The target is a DUF4440 domain-containing protein from Sphingomonadaceae.

Target sequence: MAWLPYAATAALLLTPAPFAWAQVPPPPMPSADTGIAQRLIHAFAAKDADAYAALLADDVQVFEDGRSVAQNKAAWLKTFTPKLLATGVSFKLAPGYASAGRVLFIEYFNSLASWGRTPPADCCWTYDAVAYNVVAGKITVIRRLRGGTFRLDGNGDIAGN

Starting minibinder: MLTPEERLEREYRRLGAELERLIDRLFDKNPDEWSEEDREEFSRLVRELAETGYELYLRRIRR

A model of the two together, with the target as the first chain:
Amino acid sequence: MAWLPYAATAALLLTPAPFAWAQVPPPPMPSADTGIAQRLIHAFAAKDADAYAALLADDVQVFEDGRSVAQNKAAWLKTFTPKLLATGVSFKLAPGYASAGRVLFIEYFNSLASWGRTPPADCCWTYDAVAYNVVAGKITVIRRLRGGTFRLDGNGDIAGN
Amino acid sequence: MLTPEERLEREYRRLGAELERLIDRLFDKNPDEWSEEDREEFSRLVRELAETGYELYLRRIRR
Repeated sequence: MAWLPYAATAALLLTPAPFAWAQVPPPPMPSADTGIAQRLIHAFAAKDADAYAALLADDVQVFEDGRSVAQNKAAWLKTFTPKLLATGVSFKLAPGYASAGRVLFIEYFNSLASWGRTPPADCCWTYDAVAYNVVAGKITVIRRLRGGTFRLDGNGDIAGN
Repeated sequence: MLTPEERLEREYRRLGAELERLIDRLFDKNPDEWSEEDREEFSRLVRELAETGYELYLRRIRR
């Protein structure tokens, strides 16, 4: 019962609601994140399709903007592996927030294949929110939610919005 | 006193927590079923996270 006070010790209590009682400590995390976040970052950075595949449950469910696009690992890898392995493709995962059996990333994507041989002069990177549900050390659900794009200037900084 | 990078890291974590809470409410719904307010909040959070995360990445590789 030593844990009971944790609910009362919050300096950054609770959500923006109209009252102060509402601060909830972050959920205790994350036996569900058994190193998955770091392994995903590594697999994307190294273009390691085998390492990526090893993280997925055989029956992983994949959604894009709420639409099912794959109902098992083999189906998903058939469409995703070519993108991961393509030369001239850059994926980057910005580390996100992990809680309650989920790991969240911002996934940055740039590809000459998406733009033909030359990307548009005014477009460089797309970004999506990607949530991974983790059960027993395997990814069971992937939800990719379209975010947007940003442009880069000649120095590689984000150009004005 | 926080350095500029530490301020960005703190802001990134705050935005990530906000987005995670939003996704926890909306995870099982089709985005077409979200309220306009929730879609606007999602778009704002994802954009701010993406820009802040990219800025943090640049600082790391330019050190």

All structures and binding outcomes here are computed predictions, not measurements.

## Candidate 1

Q: What does the binder change Tyr12Ala/Arg47Met do to binding?

A: Predicted binding weakens, so the starting design remains the running best. Tyr12, in the first helix, hydrogen-bonds to the backbone of target Pro95, which alanine's methyl group cannot do. In the second helix, Met47 lies against target Tyr127 as arginine did. The lost bond is a plausible cause, though the changes are not separated.

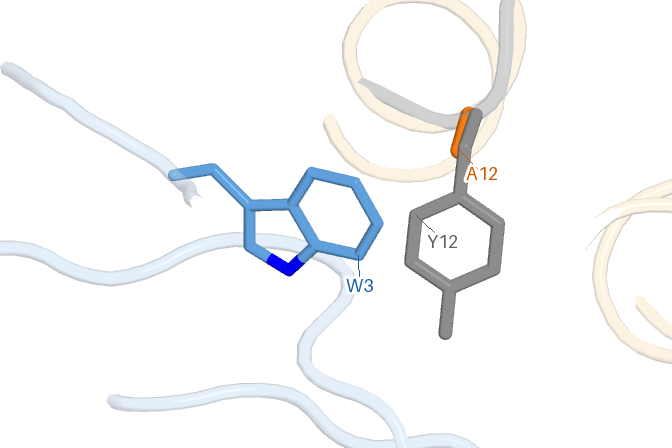
Tyr12Ala with target Trp3, the old binder laid onto the new pose; in close-ups, old side chains are gray, new ones orange and target residues blue. Dashes in these pictures mark polar contacts in a single prediction; the description keeps to bonds found in a majority of the models.

## Candidate 2

Q: Does Gly16Leu/Leu49Val cost us any binding?

A: No, modelled binding holds, and the running best stays. Despite its bulk, Leu16 only grazes target Pro95 and Tyr97, much as glycine grazed Tyr97 and Leu104. The shorter Val49 still reaches target Ile106.

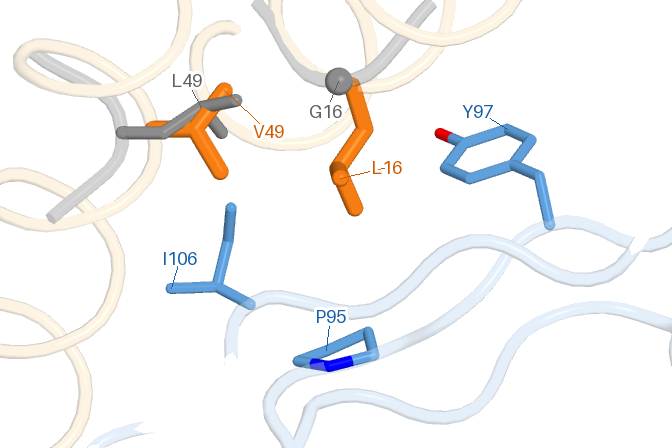
Gly16Leu/Leu49Val with target Pro95, Tyr97 and Ile106.

## Candidate 3

Q: Would you expect Ile23Phe/Phe42Tyr to help the binder engage the target?

A: Yes, the predicted gain is large, and this becomes the running best. Ile23, in the first helix, rested on target Leu104; phenylalanine's broad ring also covers Ala131, Arg143 and Leu145. In the second helix, Tyr42 keeps phenylalanine's packing on target Ala129 and Leu145, and its hydroxyl allows hydrogen bonds to the backbone of Leu145 and Arg146.

The pose shifts, bringing binder Val46 onto target Gly147 and taking binder Phe27 off target Arg102 and Asn133. Wider packing and new bonds may both contribute.

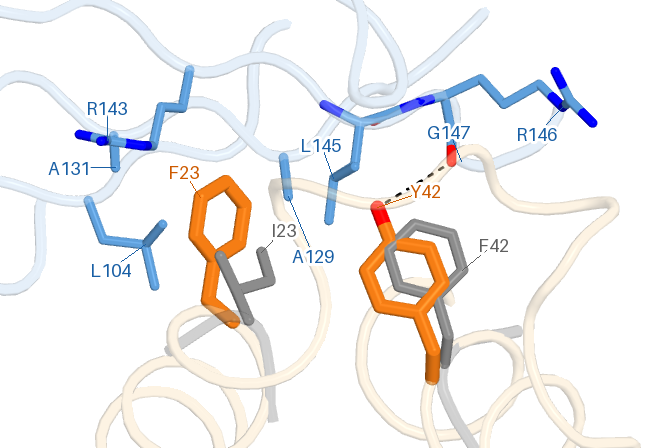
Ile23Phe/Phe42Tyr with target Leu104, Ala131, Arg143, Leu145 and Arg146, the old binder laid onto the new pose.

## Candidate 4

Q: Could you check whether Ala17Ser/Arg60Gln gives the target a stronger partner than the running best?

A: It gives an equivalent one in the prediction, and is set aside. The more polar Ser17 loosens alanine's contact with target Tyr97, and Gln60 loses arginine's faint touch on target Pro95. Neither contact appears essential.

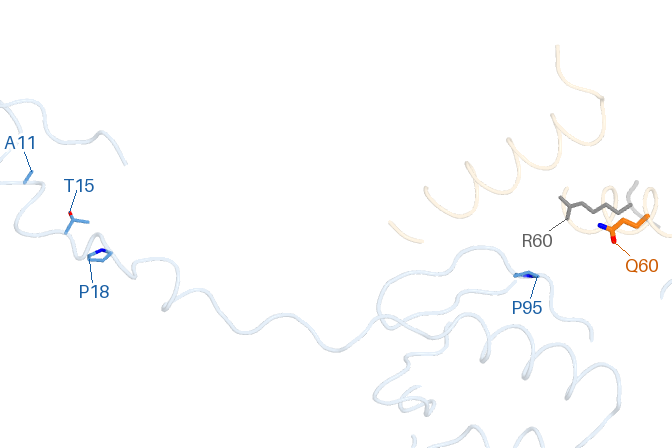
Arg60Gln with target Ala11, Thr15, Pro18 and Pro95.

## Candidate 5

Q: Would dropping Arg13Leu/Gly16Lys mean missing a better binder?

A: No, predicted binding declines, so it goes. Arg13 brushed target Pro27 and Tyr97, while leucine finds no lasting contact. Lys16 settles on target Gly96, but the pose moves: binder Tyr12 loses its packing on target Pro95, Ala17 leaves Tyr97, and Glu20 loses a hydrogen bond to Ser99. Binder Phe27 regains target Arg102 and Asn133, apparently too little to offset the loosened first helix.

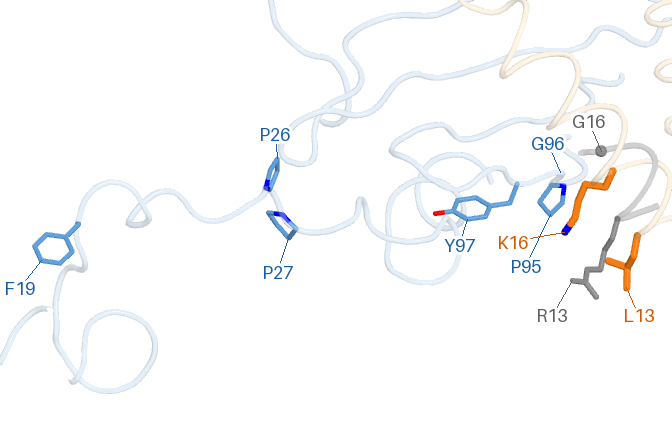
Arg13Leu/Gly16Lys with target Pro27, Pro95, Gly96 and Tyr97.

## Candidate 6

Q: What consequence does Phe27Leu/Arg60Glu have for binding?

A: Essentially none is predicted, and the running best stands. In the loop between the helices, Leu27 leans on target Arg143 as phenylalanine did, suggesting that a ring is optional here. Glu60 has no stable target contact. As the pose shifts, binder Tyr42 gains packing on target Arg146 and binder Val46 leaves target Gly147.

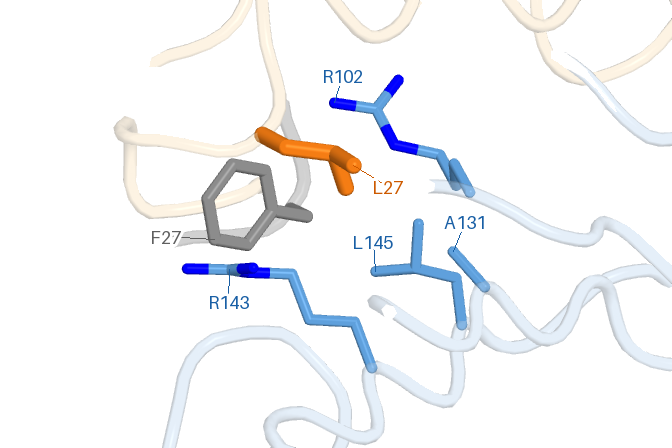
Phe27Leu with target Arg102, Ala131, Arg143 and Leu145.

## Candidate 7

Q: Is there a binding cost to Arg13Val/Leu49Val?

A: Yes, computed binding falls, and the pair is discarded. Val13 meets target Pro28 in place of arginine's light contacts with Pro27 and Tyr97, and the pose moves. Val49 still touches target Ile106. Its tolerance in candidate 2 points tentatively to position 13, but the contacts offer no clear explanation.

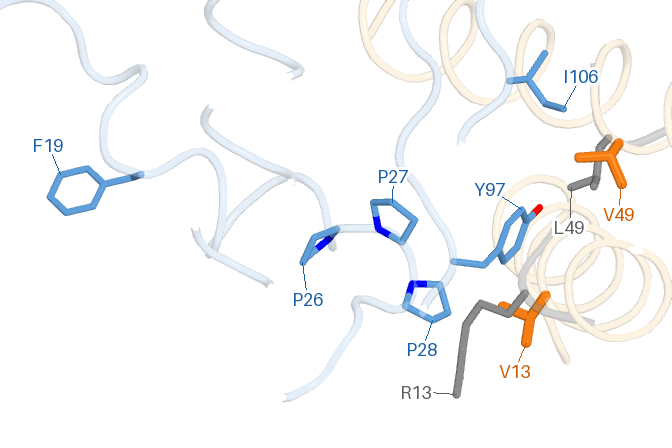
Arg13Val/Leu49Val with target Pro27, Pro28, Tyr97 and Ile106.

## Candidate 8

Q: Should Asn30Leu/Ala50Gly help engagement?

A: No, it is predicted to hinder it greatly, and is not kept. Ala50 sat against target Tyr108 and Tyr127, its backbone hydrogen-bonded to Tyr108. Glycine loses that bond and nearly all the packing, and generally makes helices less stable. In the loop, Leu30 lies on target Arg67, where asparagine skimmed a largely polar patch. The pose shifts; losing Ala50's close fit is a likely contributor, though Leu30 may share the blame.

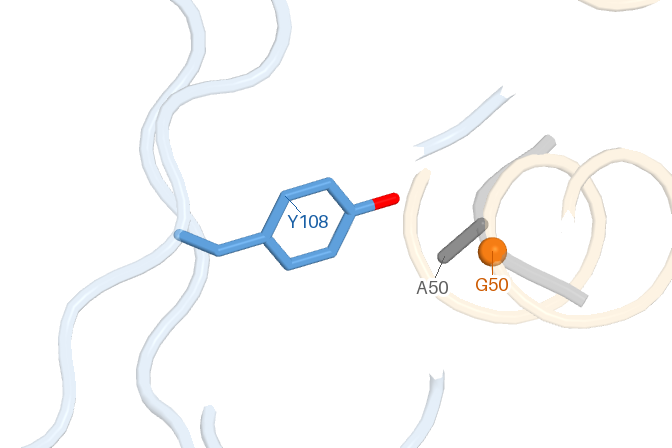
Ala50Gly with target Tyr108, the old binder laid onto the new pose.

## Candidate 9

Q: Does Arg13Ile/Leu49Ala make a stronger partner for the target?

A: No, the modelled partner is comparable, and the running best stays. Ile13 packs against target Pro27, which arginine only brushed, and even Ala49 maintains contact with target Ile106. Position 49 seems flexible about size, and the earlier losses cannot simply reflect a need for arginine at 13.

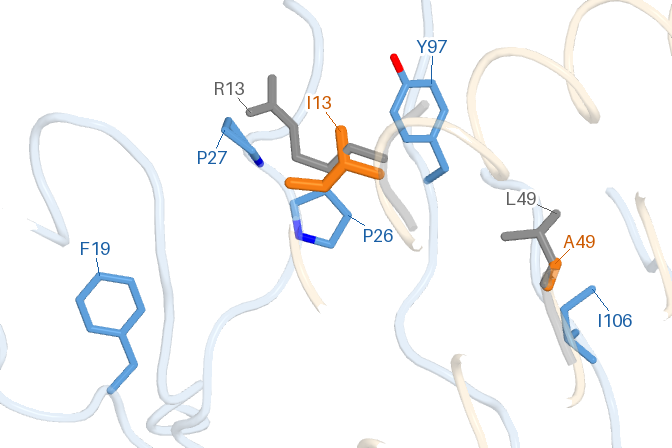
Arg13Ile/Leu49Ala with target Pro27, Tyr97 and Ile106.

## Candidate 10

Q: If I leave out Glu20Trp/Val46Met, do I miss a better binder?

A: No, it is expected to bind less well, and is left out. Glu20 lay on target Tyr97, hydrogen-bonded to Ser99 and formed a salt bridge with Arg102. Tryptophan gives up those polar links and packs on Tyr97, Arg102 and Leu104. Met46 extends valine's contacts with target Tyr127 and Gly147 to Ile106, Asp128 and Ala129. Touching more surface brings no reward, perhaps because the larger side chains crowd it.

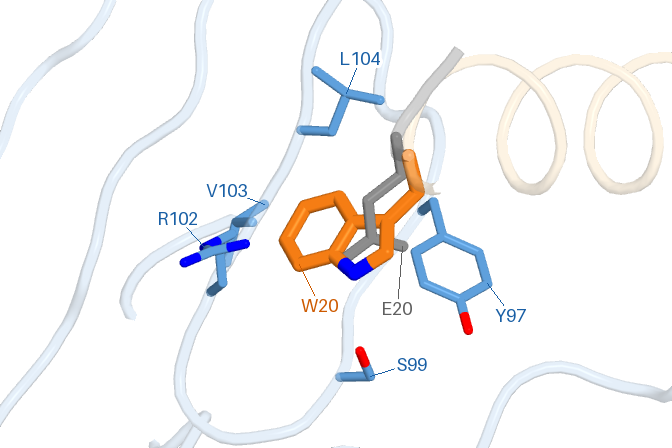
Glu20Trp with target Tyr97, Ser99, Arg102 and Leu104.

## Candidate 11

Q: How does Leu26Ile/Arg63Lys affect binding?

A: Predicted binding is about level, so neither change is adopted. Both are conservative: residue 26 still just grazes target Leu145, and terminal residue 63 stays free. Elsewhere, binder Tyr42 gains packing on target Arg146, while binder Glu20 and Phe23 release target Ser99 and Leu104, respectively.

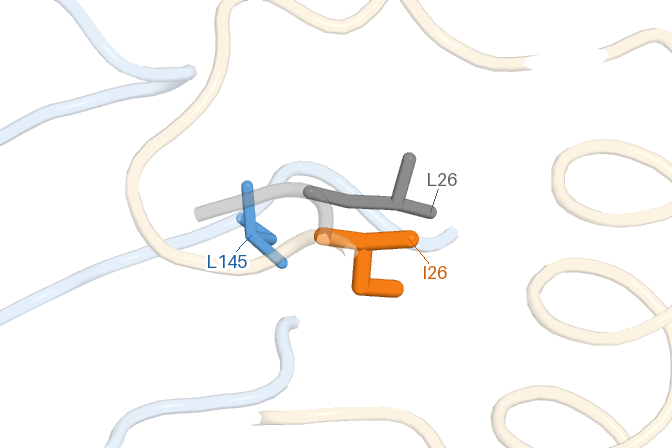
Leu26Ile with target Leu145.

## Candidate 12

Q: Do we lose binding with Tyr54Leu/Arg63His?

A: No, it holds in the model, and the running best stands. Leu54, in the second helix, keeps the backbone hydrogen bond to target Tyr108 and the packing on Tyr108, Phe150 and Ile158. It loses tyrosine's contact with Leu152 and bond to the Gly156 backbone, so hydrophobic packing may be enough here. His63, like arginine, makes no steady contact.

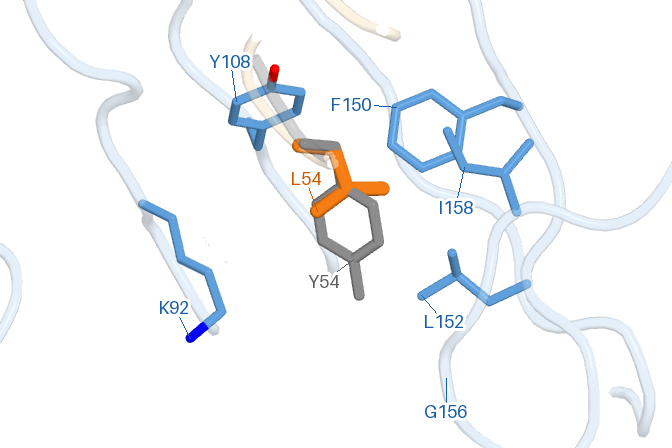
Tyr54Leu with target Tyr108, Phe150, Leu152, Gly156 and Ile158.

## Candidate 13

Q: Would you expect Leu22Ala/Asn30Arg to improve engagement?

A: Yes, the prediction improves, making this the running best. The contacts do not explain why. Residue 22 has no stable target contact before or after, and Arg30 only skims target Asp65, where asparagine also brushed Gly66, Arg67 and Arg146. Attraction to the acidic Asp65 is possible but unproven. Binder Tyr42 gains packing on target Arg146, but it also did so in candidates that brought no benefit.

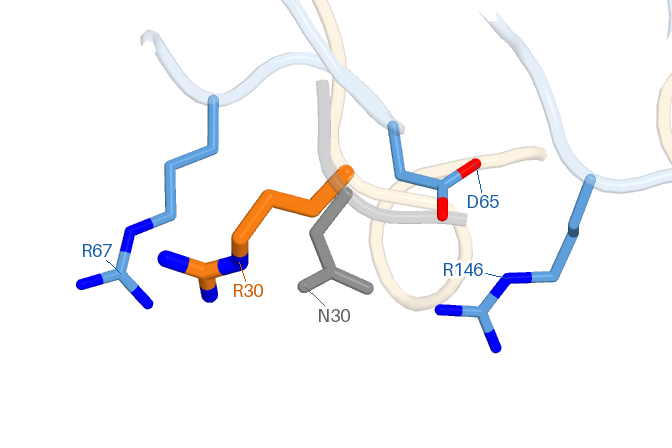
Asn30Arg with target Asp65, Arg67 and Arg146.

## Candidate 14

Q: Could you check whether Glu20Leu/Glu51Lys offers the target a stronger partner?

A: It offers a weaker one in the prediction, and is set aside. Leu20 packs on target Tyr97 and Leu104 but gives up glutamate's links to Ser99 and Arg102. Lys51 keeps glutamate's contact with target Ile158 while reversing the charge. A bulky hydrophobic residue at 20 again accompanies a decline, though again with another change present.

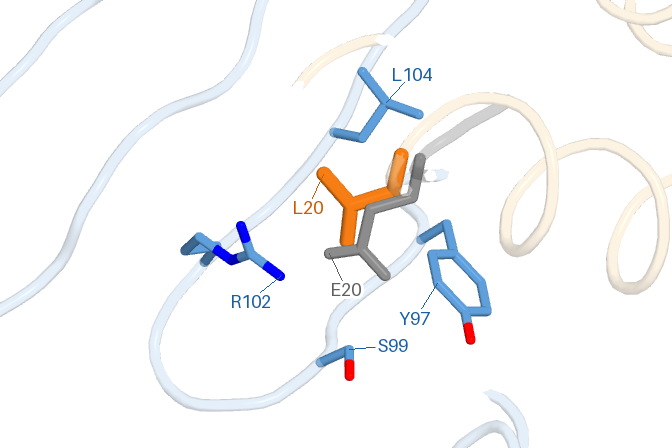
Glu20Leu with target Tyr97, Ser99, Arg102 and Leu104.

## Candidate 15

Q: Would skipping Lys29Ile/Arg30Lys mean passing over a better binder?

A: No, predicted binding drops sharply, so it is skipped. Lys29 lightly touched target Asp65 and Gly66, and isoleucine loses both. Lys30 grazes Gly66, where arginine grazed Asp65, and the pose shifts. Such faint contacts hardly explain so large a loss; the loop's shape or charge may matter.

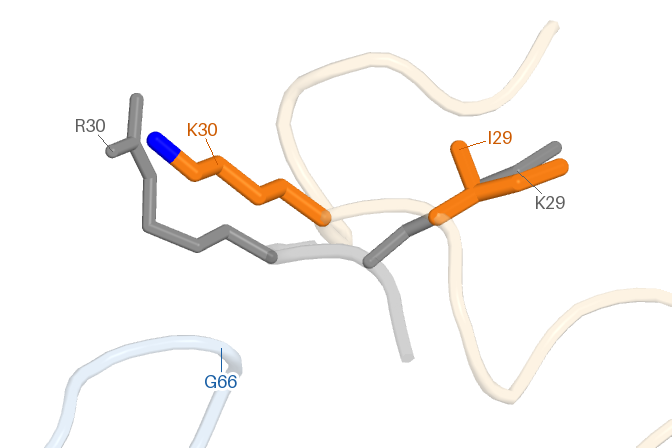
Lys29Ile/Arg30Lys with target Gly66, the old binder laid onto the new pose.

## Candidate 16

Q: What does Glu20Ala/Glu55Arg mean for binding?

A: Modelled binding strengthens, and this becomes the running best. Ala20 keeps the contact with target Tyr97 but loses the Ser99 hydrogen bond and Arg102 salt bridge. In the second helix, Arg55 reaches target Ile158, where glutamate had no steady contact. Either change could drive the gain. Glu20's polar links are evidently dispensable here, so bulk or the accompanying changes may better explain the tryptophan and leucine results.

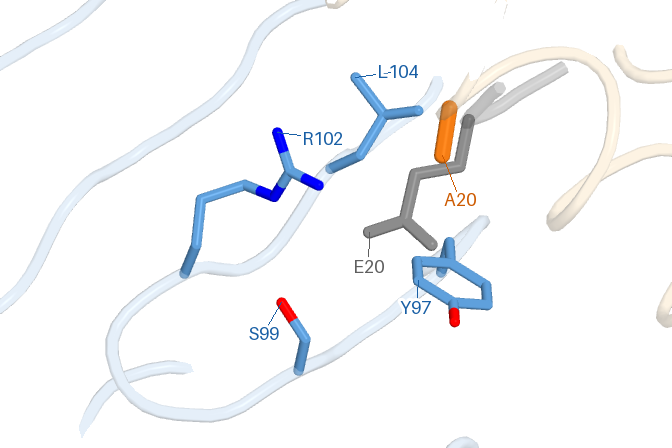
Glu20Ala with target Tyr97, Ser99, Arg102 and Leu104.

## Candidate 17

Q: Does Phe23Tyr/Arg60Trp cost any binding?

A: Yes, predicted binding suffers, and the running best stays. Tyr23 hydrogen-bonds to target Asn133 and packs on Arg102 and Ala131, but abandons phenylalanine's contacts with Leu104, Ala129, Arg143 and Leu145. Trp60 adds target Gln23 to arginine's contact with Val24. The pose shifts, and although binder Tyr12 and Phe27 gain contacts, binder Asp24 loses its salt bridge to target Arg102. The hydroxyl may draw the ring off its hydrophobic patch, though Trp60 could contribute.

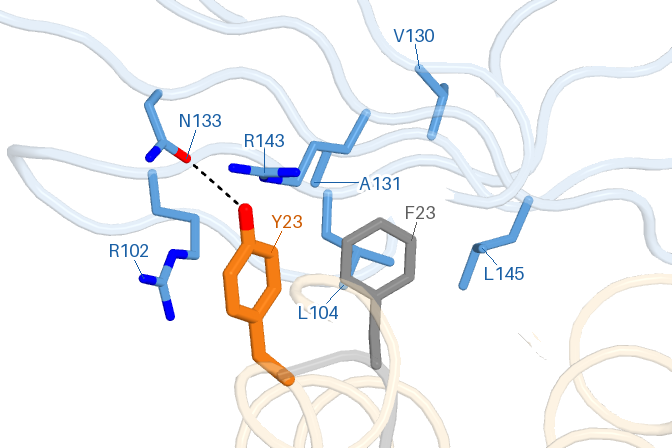
Phe23Tyr with target Arg102, Leu104, Ala131, Asn133 and Leu145.

## Candidate 18

Q: Should Tyr42Phe/Tyr57Glu help the binder engage?

A: No, engagement is predicted to be far poorer, and the pair is discarded. Phe42 still rests on target Ala129 and Leu145 but loses the packing on Arg146 and the hydrogen bonds to the Leu145 and Arg146 backbone. Glu57 meets target Gln23 and Trp115, where tyrosine grazed Lys92. The pose moves, and binder Tyr12 and Ala17 lose their packing along target Pro95 to Tyr97. Alongside candidate 3, this suggests that Tyr42's hydroxyl matters, although neither candidate isolates it.

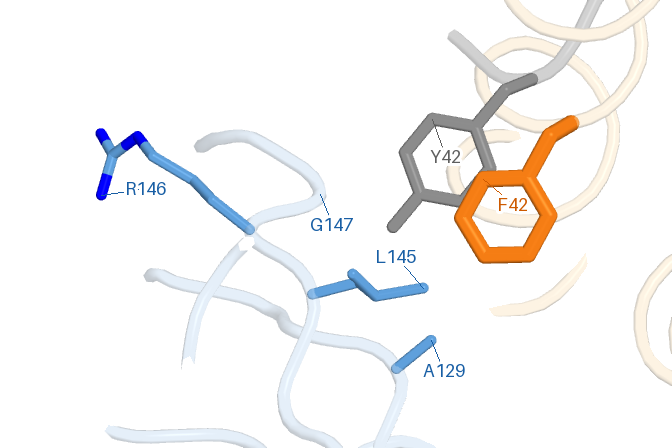
Tyr42Phe with target Ala129, Leu145, Arg146 and Gly147.

## What the target wants

The overall best is candidate 16, which carries Glu20Ala/Leu22Ala/Ile23Phe/Asn30Arg/Phe42Tyr/Glu55Arg. It is predicted to bind far better than the start, with a confidently modelled interface.

Final sequence: MLTPEERLEREYRRLGAELARAFDRLFDKRPDEWSEEDREEYSRLVRELAETGYRLYLRRIRR

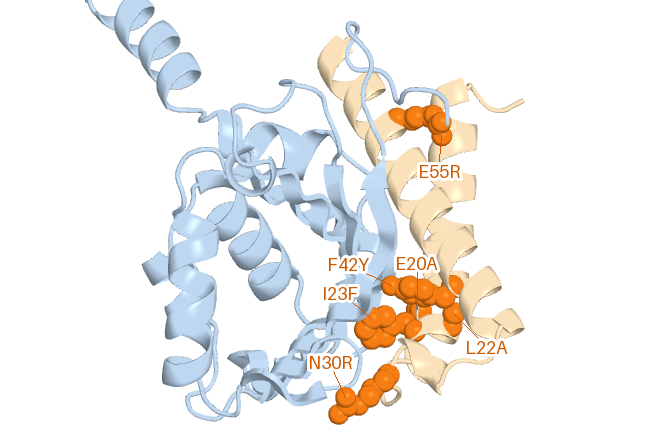
The final complex, with the target pale blue, the binder pale orange and side chains that differ from the start as orange spheres.

The predictions favor phenylalanine at binder position 23, spread over the target surface from Leu104 to Leu145, and tyrosine at 42, bonding to the backbone of target Leu145 and Arg146. They also favor keeping binder Tyr12 at target Pro95, binder Ala50 against target Tyr108 and Tyr127, and binder Asp24 paired with target Arg102. A small residue at binder position 20, Lys29 and Arg30 in the loop, and Arg55 against target Ile158 complete the preferred pattern. Binder positions 27, 49 and 54 appear to accept smaller hydrophobic side chains.

The predictions discourage large hydrophobic residues at binder position 20, a hydroxyl on the ring at 23, removing the hydroxyl at 42, glycine at 50, and replacing the loop's Lys29 and Arg30 together. Every change was tested in a pair, so these individual preferences remain inferences.